The target is the penicillinase repressor from Bacillota.

Target sequence: MNDHIALADSEWRLMQIVWEKAPCTFRQICDAACPAYGWTKHAVISYLKRMEAKGAIRAEDAKPVRLYVPLLDRGEAVREETEDVLARVYNGNVLLMMQSAARAKELTDAELDALERLLREGRRRDE

Starting nanobody, numbered sequentially along the chain: QVQLQESGGGLVQPGGSLRLSCAASGTIFSRLFLGWYRQAPGKERELVASINPGDISAYAESVEGRFTISRDNVKNTLYLQMNSLKPEDTAMYYCRDFRSRSWGQGTQVTVSS

This is the structural model for those sequences.
Amino acid sequence: MNDHIALADSEWRLMQIVWEKAPCTFRQICDAACPAYGWTKHAVISYLKRMEAKGAIRAEDAKPVRLYVPLLDRGEAVREETEDVLARVYNGNVLLMMQSAARAKELTDAELDALERLLREGRRRDE
Amino acid sequence: QVQLQESGGGLVQPGGSLRLSCAASGTIFSRLFLGWYRQAPGKERELVASINPGDISAYAESVEGRFTISRDNVKNTLYLQMNSLKPEDTAMYYCRDFRSRSWGQGTQVTVSS
Repeated sequence: MNDHIALADSEWRLMQIVWEKAPCTFRQICDAACPAYGWTKHAVISYLKRMEAKGAIRAEDAKPVRLYVPLLDRGEAVREETEDVLARVYNGNVLLMMQSAARAKELTDAELDALERLLREGRRRDE
Repeated sequence: QVQLQESGGGLVQPGGSLRLSCAASGTIFSRLFLGWYRQAPGKERELVASINPGDISAYAESVEGRFTISRDNVKNTLYLQMNSLKPEDTAMYYCRDFRSRSWGQGTQVTVSS
């Protein structure tokens, strides 16, 4: 049985806003999400209810307003999704996934330097 | 278990200043979503200020411009700098970790002439 939280695409988009802005109001979430994605306030309400039901977020009553906070840890969620995509889409082939990501986005010099350091660290295990 | 301990409250005259501290333990401090609440006698507990891991802070309208929330990730301590204090700021002040729902025990701030 898998007890991690699986987020739909819309819920992933809202989770990014919640992680960035929490503790945050519905208005703050909608001000970011509605123009960015063309969603109605009703759709955002529906997505937030599903995220609450999944345990990804919680509404906190903090008079005079209601605040949303993330319960789902960002690092864990990203790691789990990355592992799932790696298994499903790339058949466990990490090189293919990295090649596809590098092809999909032109990396800055700073990003290339950071990736190079990360790969060098991974190779220094055999001492 | 997140553990929170407030300090720094006291008696102060109107116009005065205090700095509240909240020491946190039992978790990775830099990842916490934290806030200060206050509760005046006969009133419900209300949010005063909040700060998140990205150092995004927010304030209740009644304290904006007078209070400053901050944190020190080396000392694992949350602060509330309270300036230009008014009698209506008199309350028990609590720190809160939003994710674990943990509260401290509170520290009393009293503003009177």

All structures and binding outcomes here are computer predictions, not laboratory measurements.

The first mutant pairs two nanobody swaps, Phe33Glu and Phe98Asn. Phe33, in the CDR1 loop, rests on target Ala22 and Pro70, while Phe98, in CDR3, lies against target Pro23, Glu60 and Val69. Computed binding goes down sharply. No reliable pose emerges, probably because polar side chains replace rings on a largely nonpolar surface.

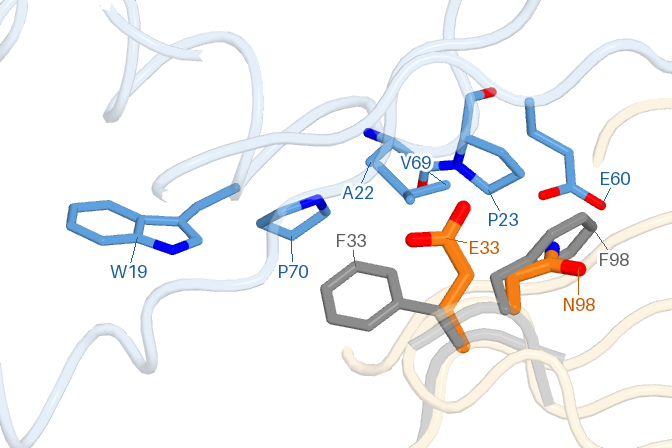
Phe33Glu and Phe98Asn laid onto the earlier pose, old side chains gray and new orange, with target Trp19, Ala22, Pro23, Glu60, Val69 and Pro70 blue. In every panel, a dashed line is a polar contact in that particular model; the description keeps to bonds found in a majority of the models.

Next come Asn52Tyr and Arg96Gly. Asn52, in CDR2, hydrogen-bonds to the target backbone at Glu20 and Ala22, and Arg96, in CDR3, forms a salt bridge with target Glu60. Predicted binding is much weaker than at the start. The pose becomes uncertain: tyrosine may not fit where asparagine does, and glycine has no side chain to offer Glu60.

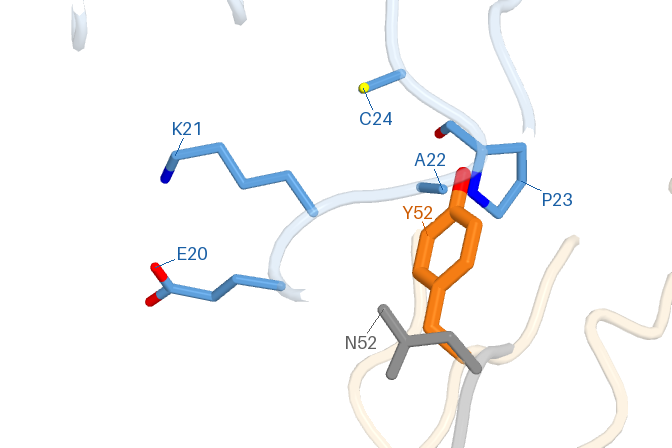
Asn52Tyr laid onto the earlier pose, beside target Glu20 through Cys24.

Ser50Tyr changes a CDR2 residue touching target Pro23, and Arg96His replaces the partner of target Glu60. The prediction is about level, so the starting design remains the current lead. Tyr50 hydrogen-bonds to Pro23's backbone and reaches target Leu67. His96 hydrogen-bonds to Glu60, while the nanobody's framework Tyr37 stops doing so. Gains and losses may cancel.

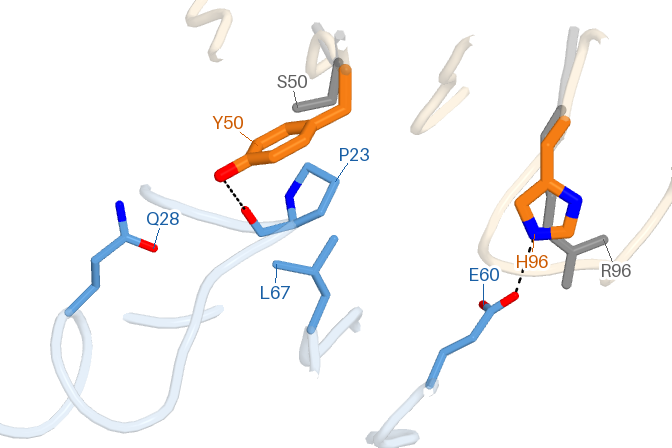
Ser50Tyr and Arg96His with target Pro23, Gln28, Glu60 and Leu67.

Phe33Tyr adds a hydroxyl to the ring on target Ala22 and Pro70, and Ala58Asn alters a CDR2 residue with no steady contact. This mutant comes out ahead in the prediction and becomes the current lead. Tyr33 keeps the packing and hydrogen-bonds to the backbone of target Trp19, while Asn58 bonds to target Gln28. Either added bond could explain the gain.

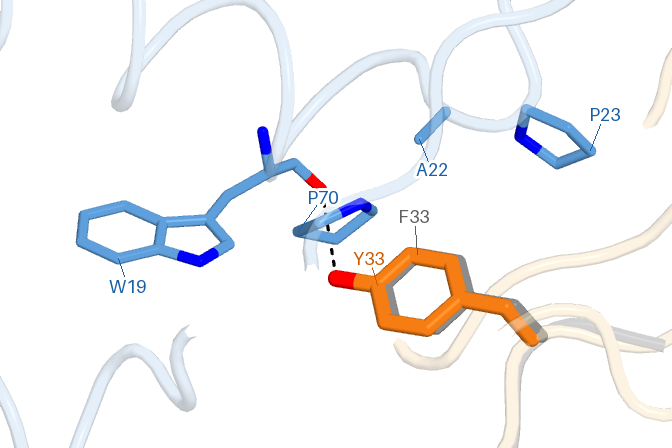
Phe33Tyr with target Trp19, Ala22, Pro23 and Pro70.

Asn52Met removes the amide that bonds to the target backbone, and Arg101Gln removes a positive CDR3 charge lying against the equally positive target Arg58. Computed binding falls far below the current lead's, and no dependable pose is found. Methionine cannot reproduce asparagine's hydrogen bonds, which makes it the likelier cause.

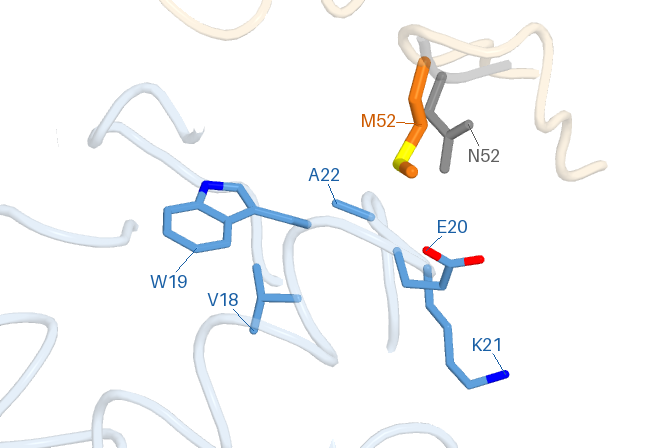
Asn52Met beside target Val18 through Ala22.

Arg96Lys changes the residue paired with target Glu60. With it comes Arg99Glu, at a CDR3 arginine that touches target Pro70 and forms a salt bridge with target Asp73. Predicted binding hardly moves, and neither swap is kept. Lys96 preserves its salt bridge, and nanobody Arg101 also pairs with Glu60. Glu99 retains only a backbone hydrogen bond to target Arg58, suggesting that the Asp73 bridge is dispensable.

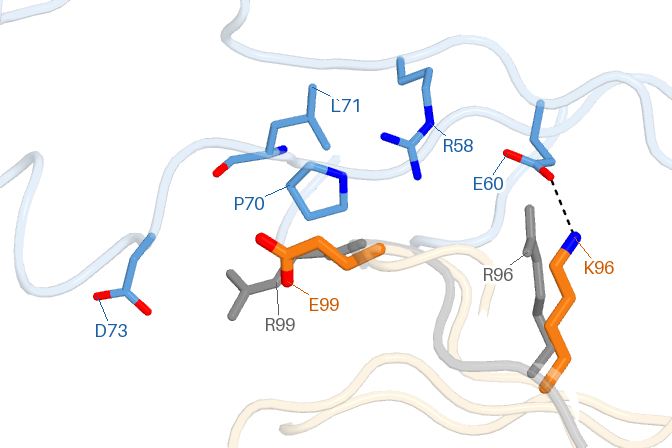
Arg96Lys and Arg99Glu with target Arg58, Glu60, Pro70 and Asp73.

Tyr33Phe removes the hydroxyl bonded to target Trp19, while Arg101Gln neutralizes the residue beside target Arg58. Computed binding is essentially unchanged, and the current lead stands. Phe33 still covers target Ala22 and Pro70, and Gln101 still touches Arg58. The hydroxyl may matter little, or relief of charge repulsion may offset its loss.

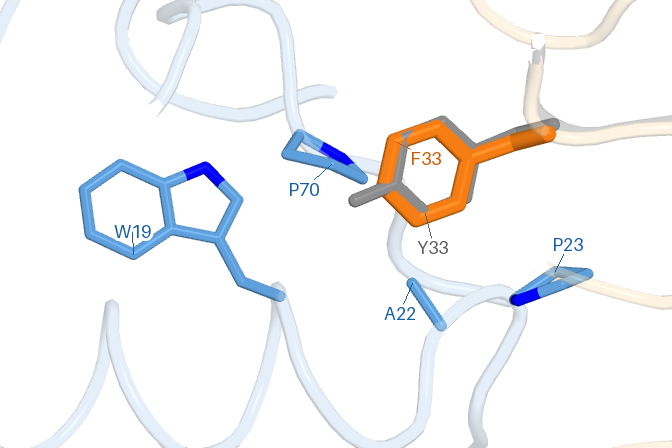
Tyr33Phe with target Trp19, Ala22, Pro23 and Pro70.

Phe98Ala and Arg99Ala trim the ring on target Pro23, Glu60 and Val69 and the arginine on target Pro70 and Asp73. The mutant is predicted to bind far more weakly. Both alanines keep their backbone bonds to target Arg58, but their packing shrinks to Val69 alone. Since position 99 tolerates glutamate, the missing ring is probably the greater loss.

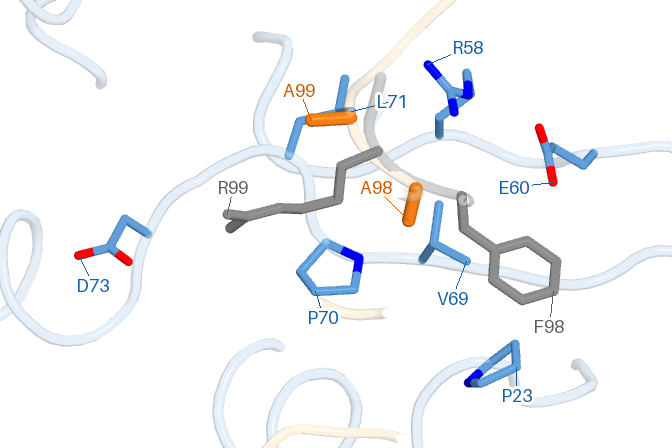
Phe98Ala and Arg99Ala with target Pro23, Arg58, Glu60, Val69, Pro70 and Asp73.

In CDR1, Arg31Lys changes a residue that only grazes target Asp73, and Tyr33Pro replaces the ring on target Ala22 and Pro70. Predicted binding drops steeply, leaving no convincing pose. The lysine swap is conservative, so suspicion falls on proline, which removes the aromatic surface and may distort the loop.

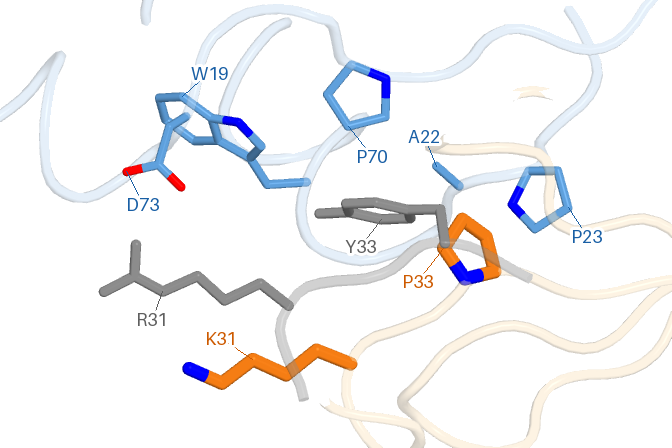
Arg31Lys and Tyr33Pro with target Trp19, Ala22, Pro70 and Asp73.

Tyr33Trp enlarges that same ring, and Arg96Tyr replaces the arginine paired with target Glu60. This mutant comes out far behind in the prediction. Trp33 keeps the packing, but its hydrogen bond moves from target Trp19 to the backbone of Ala22. Tyr96 hydrogen-bonds to Glu60, which gains nanobody Arg101 but loses nanobody Tyr37 and Phe98. Tryptophan's bulk or this rearrangement could be responsible.

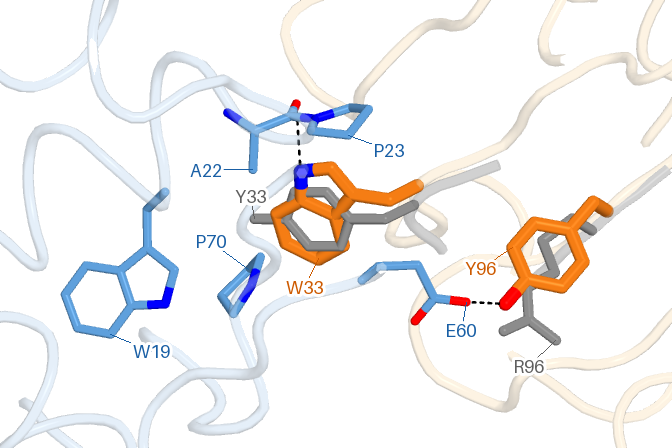
Tyr33Trp and Arg96Tyr with target Trp19, Ala22, Glu60 and Pro70.

Ser50Tyr, at the contact with target Pro23, now appears with Arg96Asn, at the salt bridge to target Glu60. Computed binding goes down. Tyr50 lies against target Pro23 and Leu67, but Asn96 makes no lasting contact, and nanobody Asn58 loses target Gln28. Asparagine at 96 seems too short to reach Glu60, and a new bridge from nanobody Arg101 apparently does not compensate.

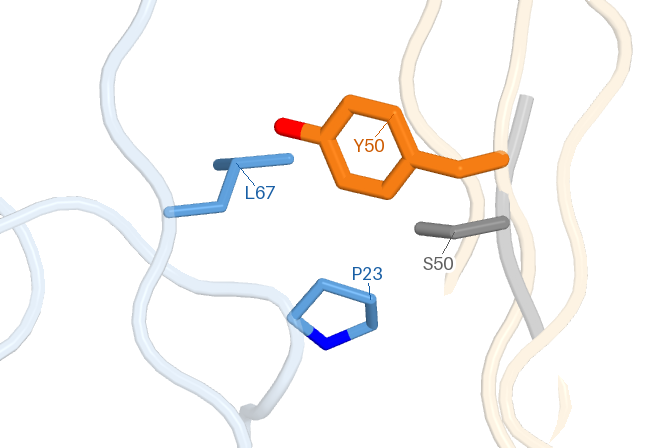
Ser50Tyr with target Pro23 and Leu67.

Arg96Tyr and Phe98Pro change the partner of target Glu60 and the ring spanning target Pro23, Glu60 and Val69. Predicted binding is much weaker. Tyr96 bonds to Glu60, and Pro98 keeps the backbone bond to target Arg58 but rests only on Val69. As with alanine, a small residue at 98 appears to leave too much surface uncovered.

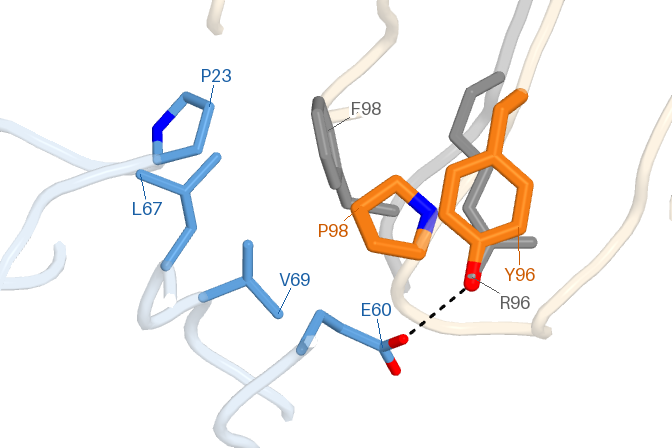
Arg96Tyr and Phe98Pro with target Pro23, Glu60, Leu67 and Val69.

Gly54Tyr puts a side chain at a CDR2 position with no regular contact, and Arg101Gln again removes the charge near target Arg58. Computed binding goes up, and both swaps enter the current lead. Tyr54 settles against target Trp19 and Glu20 and hydrogen-bonds to target Arg74. Gln101 stays against Arg58, although nanobody Arg99 loses its backbone bond there. The added aromatic contact plausibly helps, and reduced repulsion may too.

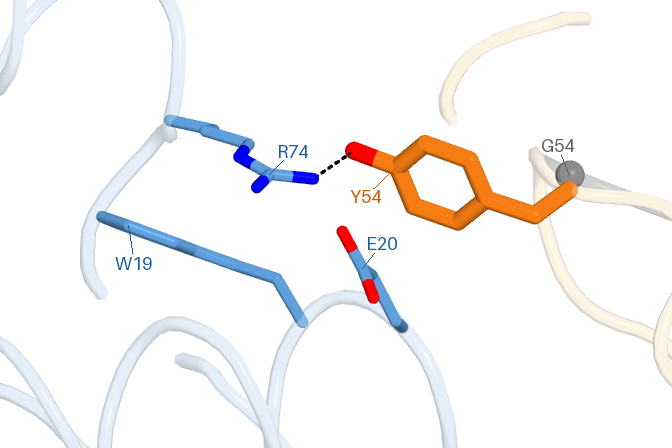
Gly54Tyr with target Trp19, Glu20 and Arg74.

Tyr33Ser removes the ring on target Ala22 and Pro70, while Arg96Lys keeps a positive charge facing target Glu60. The mutant is predicted to bind much more weakly and cannot be placed with confidence. Lysine is tolerated in an earlier mutant, so the likely lesson is that a hydroxyl at 33 cannot substitute for a ring.

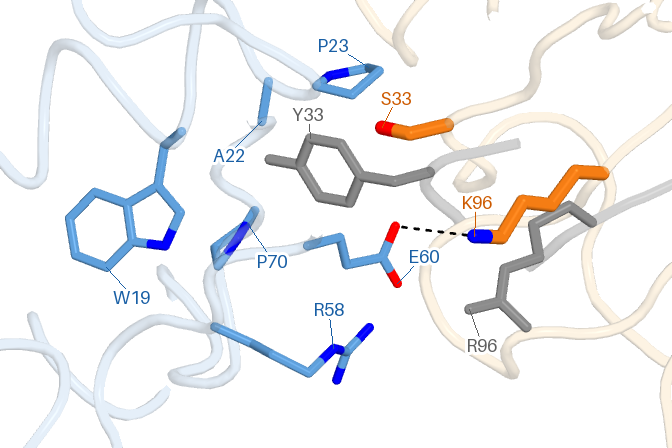
Tyr33Ser and Arg96Lys with target Trp19, Ala22, Arg58, Glu60 and Pro70.

Ile56Thr alters a CDR2 residue that just brushes target Glu20. Arg96Tyr replaces an arginine that, in the current lead, pairs with target Glu60 but also sits near target Arg58. Predicted binding is stronger, and both swaps are kept. Thr56 hydrogen-bonds to Glu20's backbone. Tyr96 and nanobody Gln101 bond to Glu60, which loses nanobody Tyr37 and Phe98, and nanobody Arg99 regains its backbone bond to Arg58. Neutral donors may suit an acid with a positive neighbor. The earlier setbacks involving Tyr96 may therefore reflect its partner swaps or a different background.

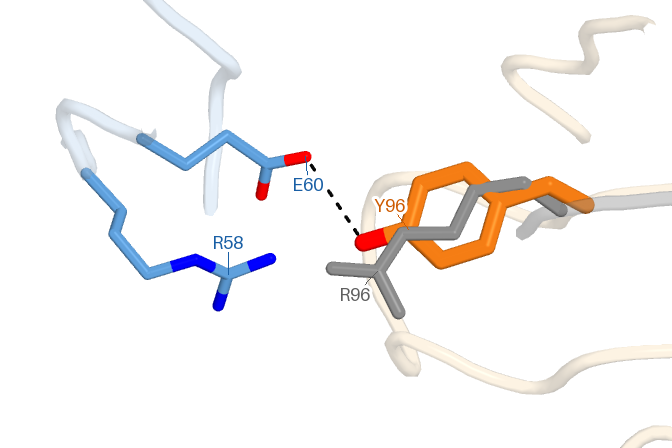
Arg96Tyr with target Arg58 and Glu60.

Ser50Phe changes the contact with target Pro23, and Arg99Phe replaces a residue now hydrogen-bonded to target Arg58 and Pro70. The mutant comes out behind in the prediction. Phe50 touches Pro23, and Phe99 spreads along target Pro70 through Asp73 without either hydrogen bond. Nanobody Asn58 and Gln101 lose their bonds too, though Tyr37 recovers its own. The extra packing apparently fails to repay these polar losses.

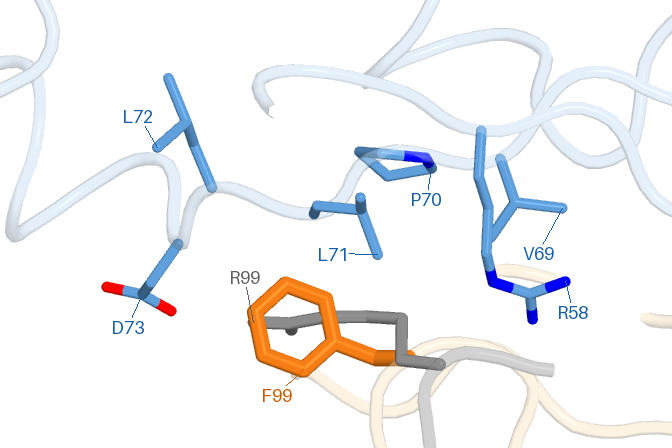
Arg99Phe with target Arg58 and Val69 through Asp73.

The best design overall carries Phe33Tyr, Gly54Tyr, Ile56Thr, Ala58Asn, Arg96Tyr and Arg101Gln. It has a confidently modelled interface and is predicted to bind far more tightly than the starting nanobody.

Final sequence: QVQLQESGGGLVQPGGSLRLSCAASGTIFSRLYLGWYRQAPGKERELVASINPYDTSNYAESVEGRFTISRDNVKNTLYLQMNSLKPEDTAMYYCYDFRSQSWGQGTQVTVSS

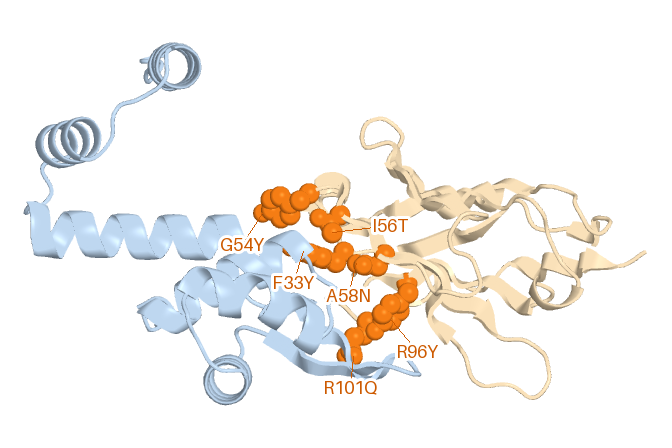
The final complex, target pale blue and nanobody pale orange, with side chains that differ from the start as orange spheres.

The predictions favor a binder with two aromatic anchors: tyrosine or phenylalanine at 33, on target Ala22 and Pro70, and phenylalanine at 98, on target Pro23 and Val69. They also favor keeping Asn52 bonded to the target backbone. Around this core, the preferred additions are tyrosine at 54 for target Trp19, Glu20 and Arg74, threonine at 56 for the backbone of target Glu20, and asparagine at 58 for target Gln28. Position 96 seems to need a donor long enough to reach target Glu60, though not necessarily a charged one, and neutral glutamine at 101 suits the neighboring target Arg58.

Because the swaps come in pairs, these individual roles remain inferences. With that caution, the predictions argue against nonaromatic residues or tryptophan at 33, losing the ring at 98, bulky replacements at 52, short residues at 96, and trading hydrogen bonds for phenylalanines at 50 and 99 together.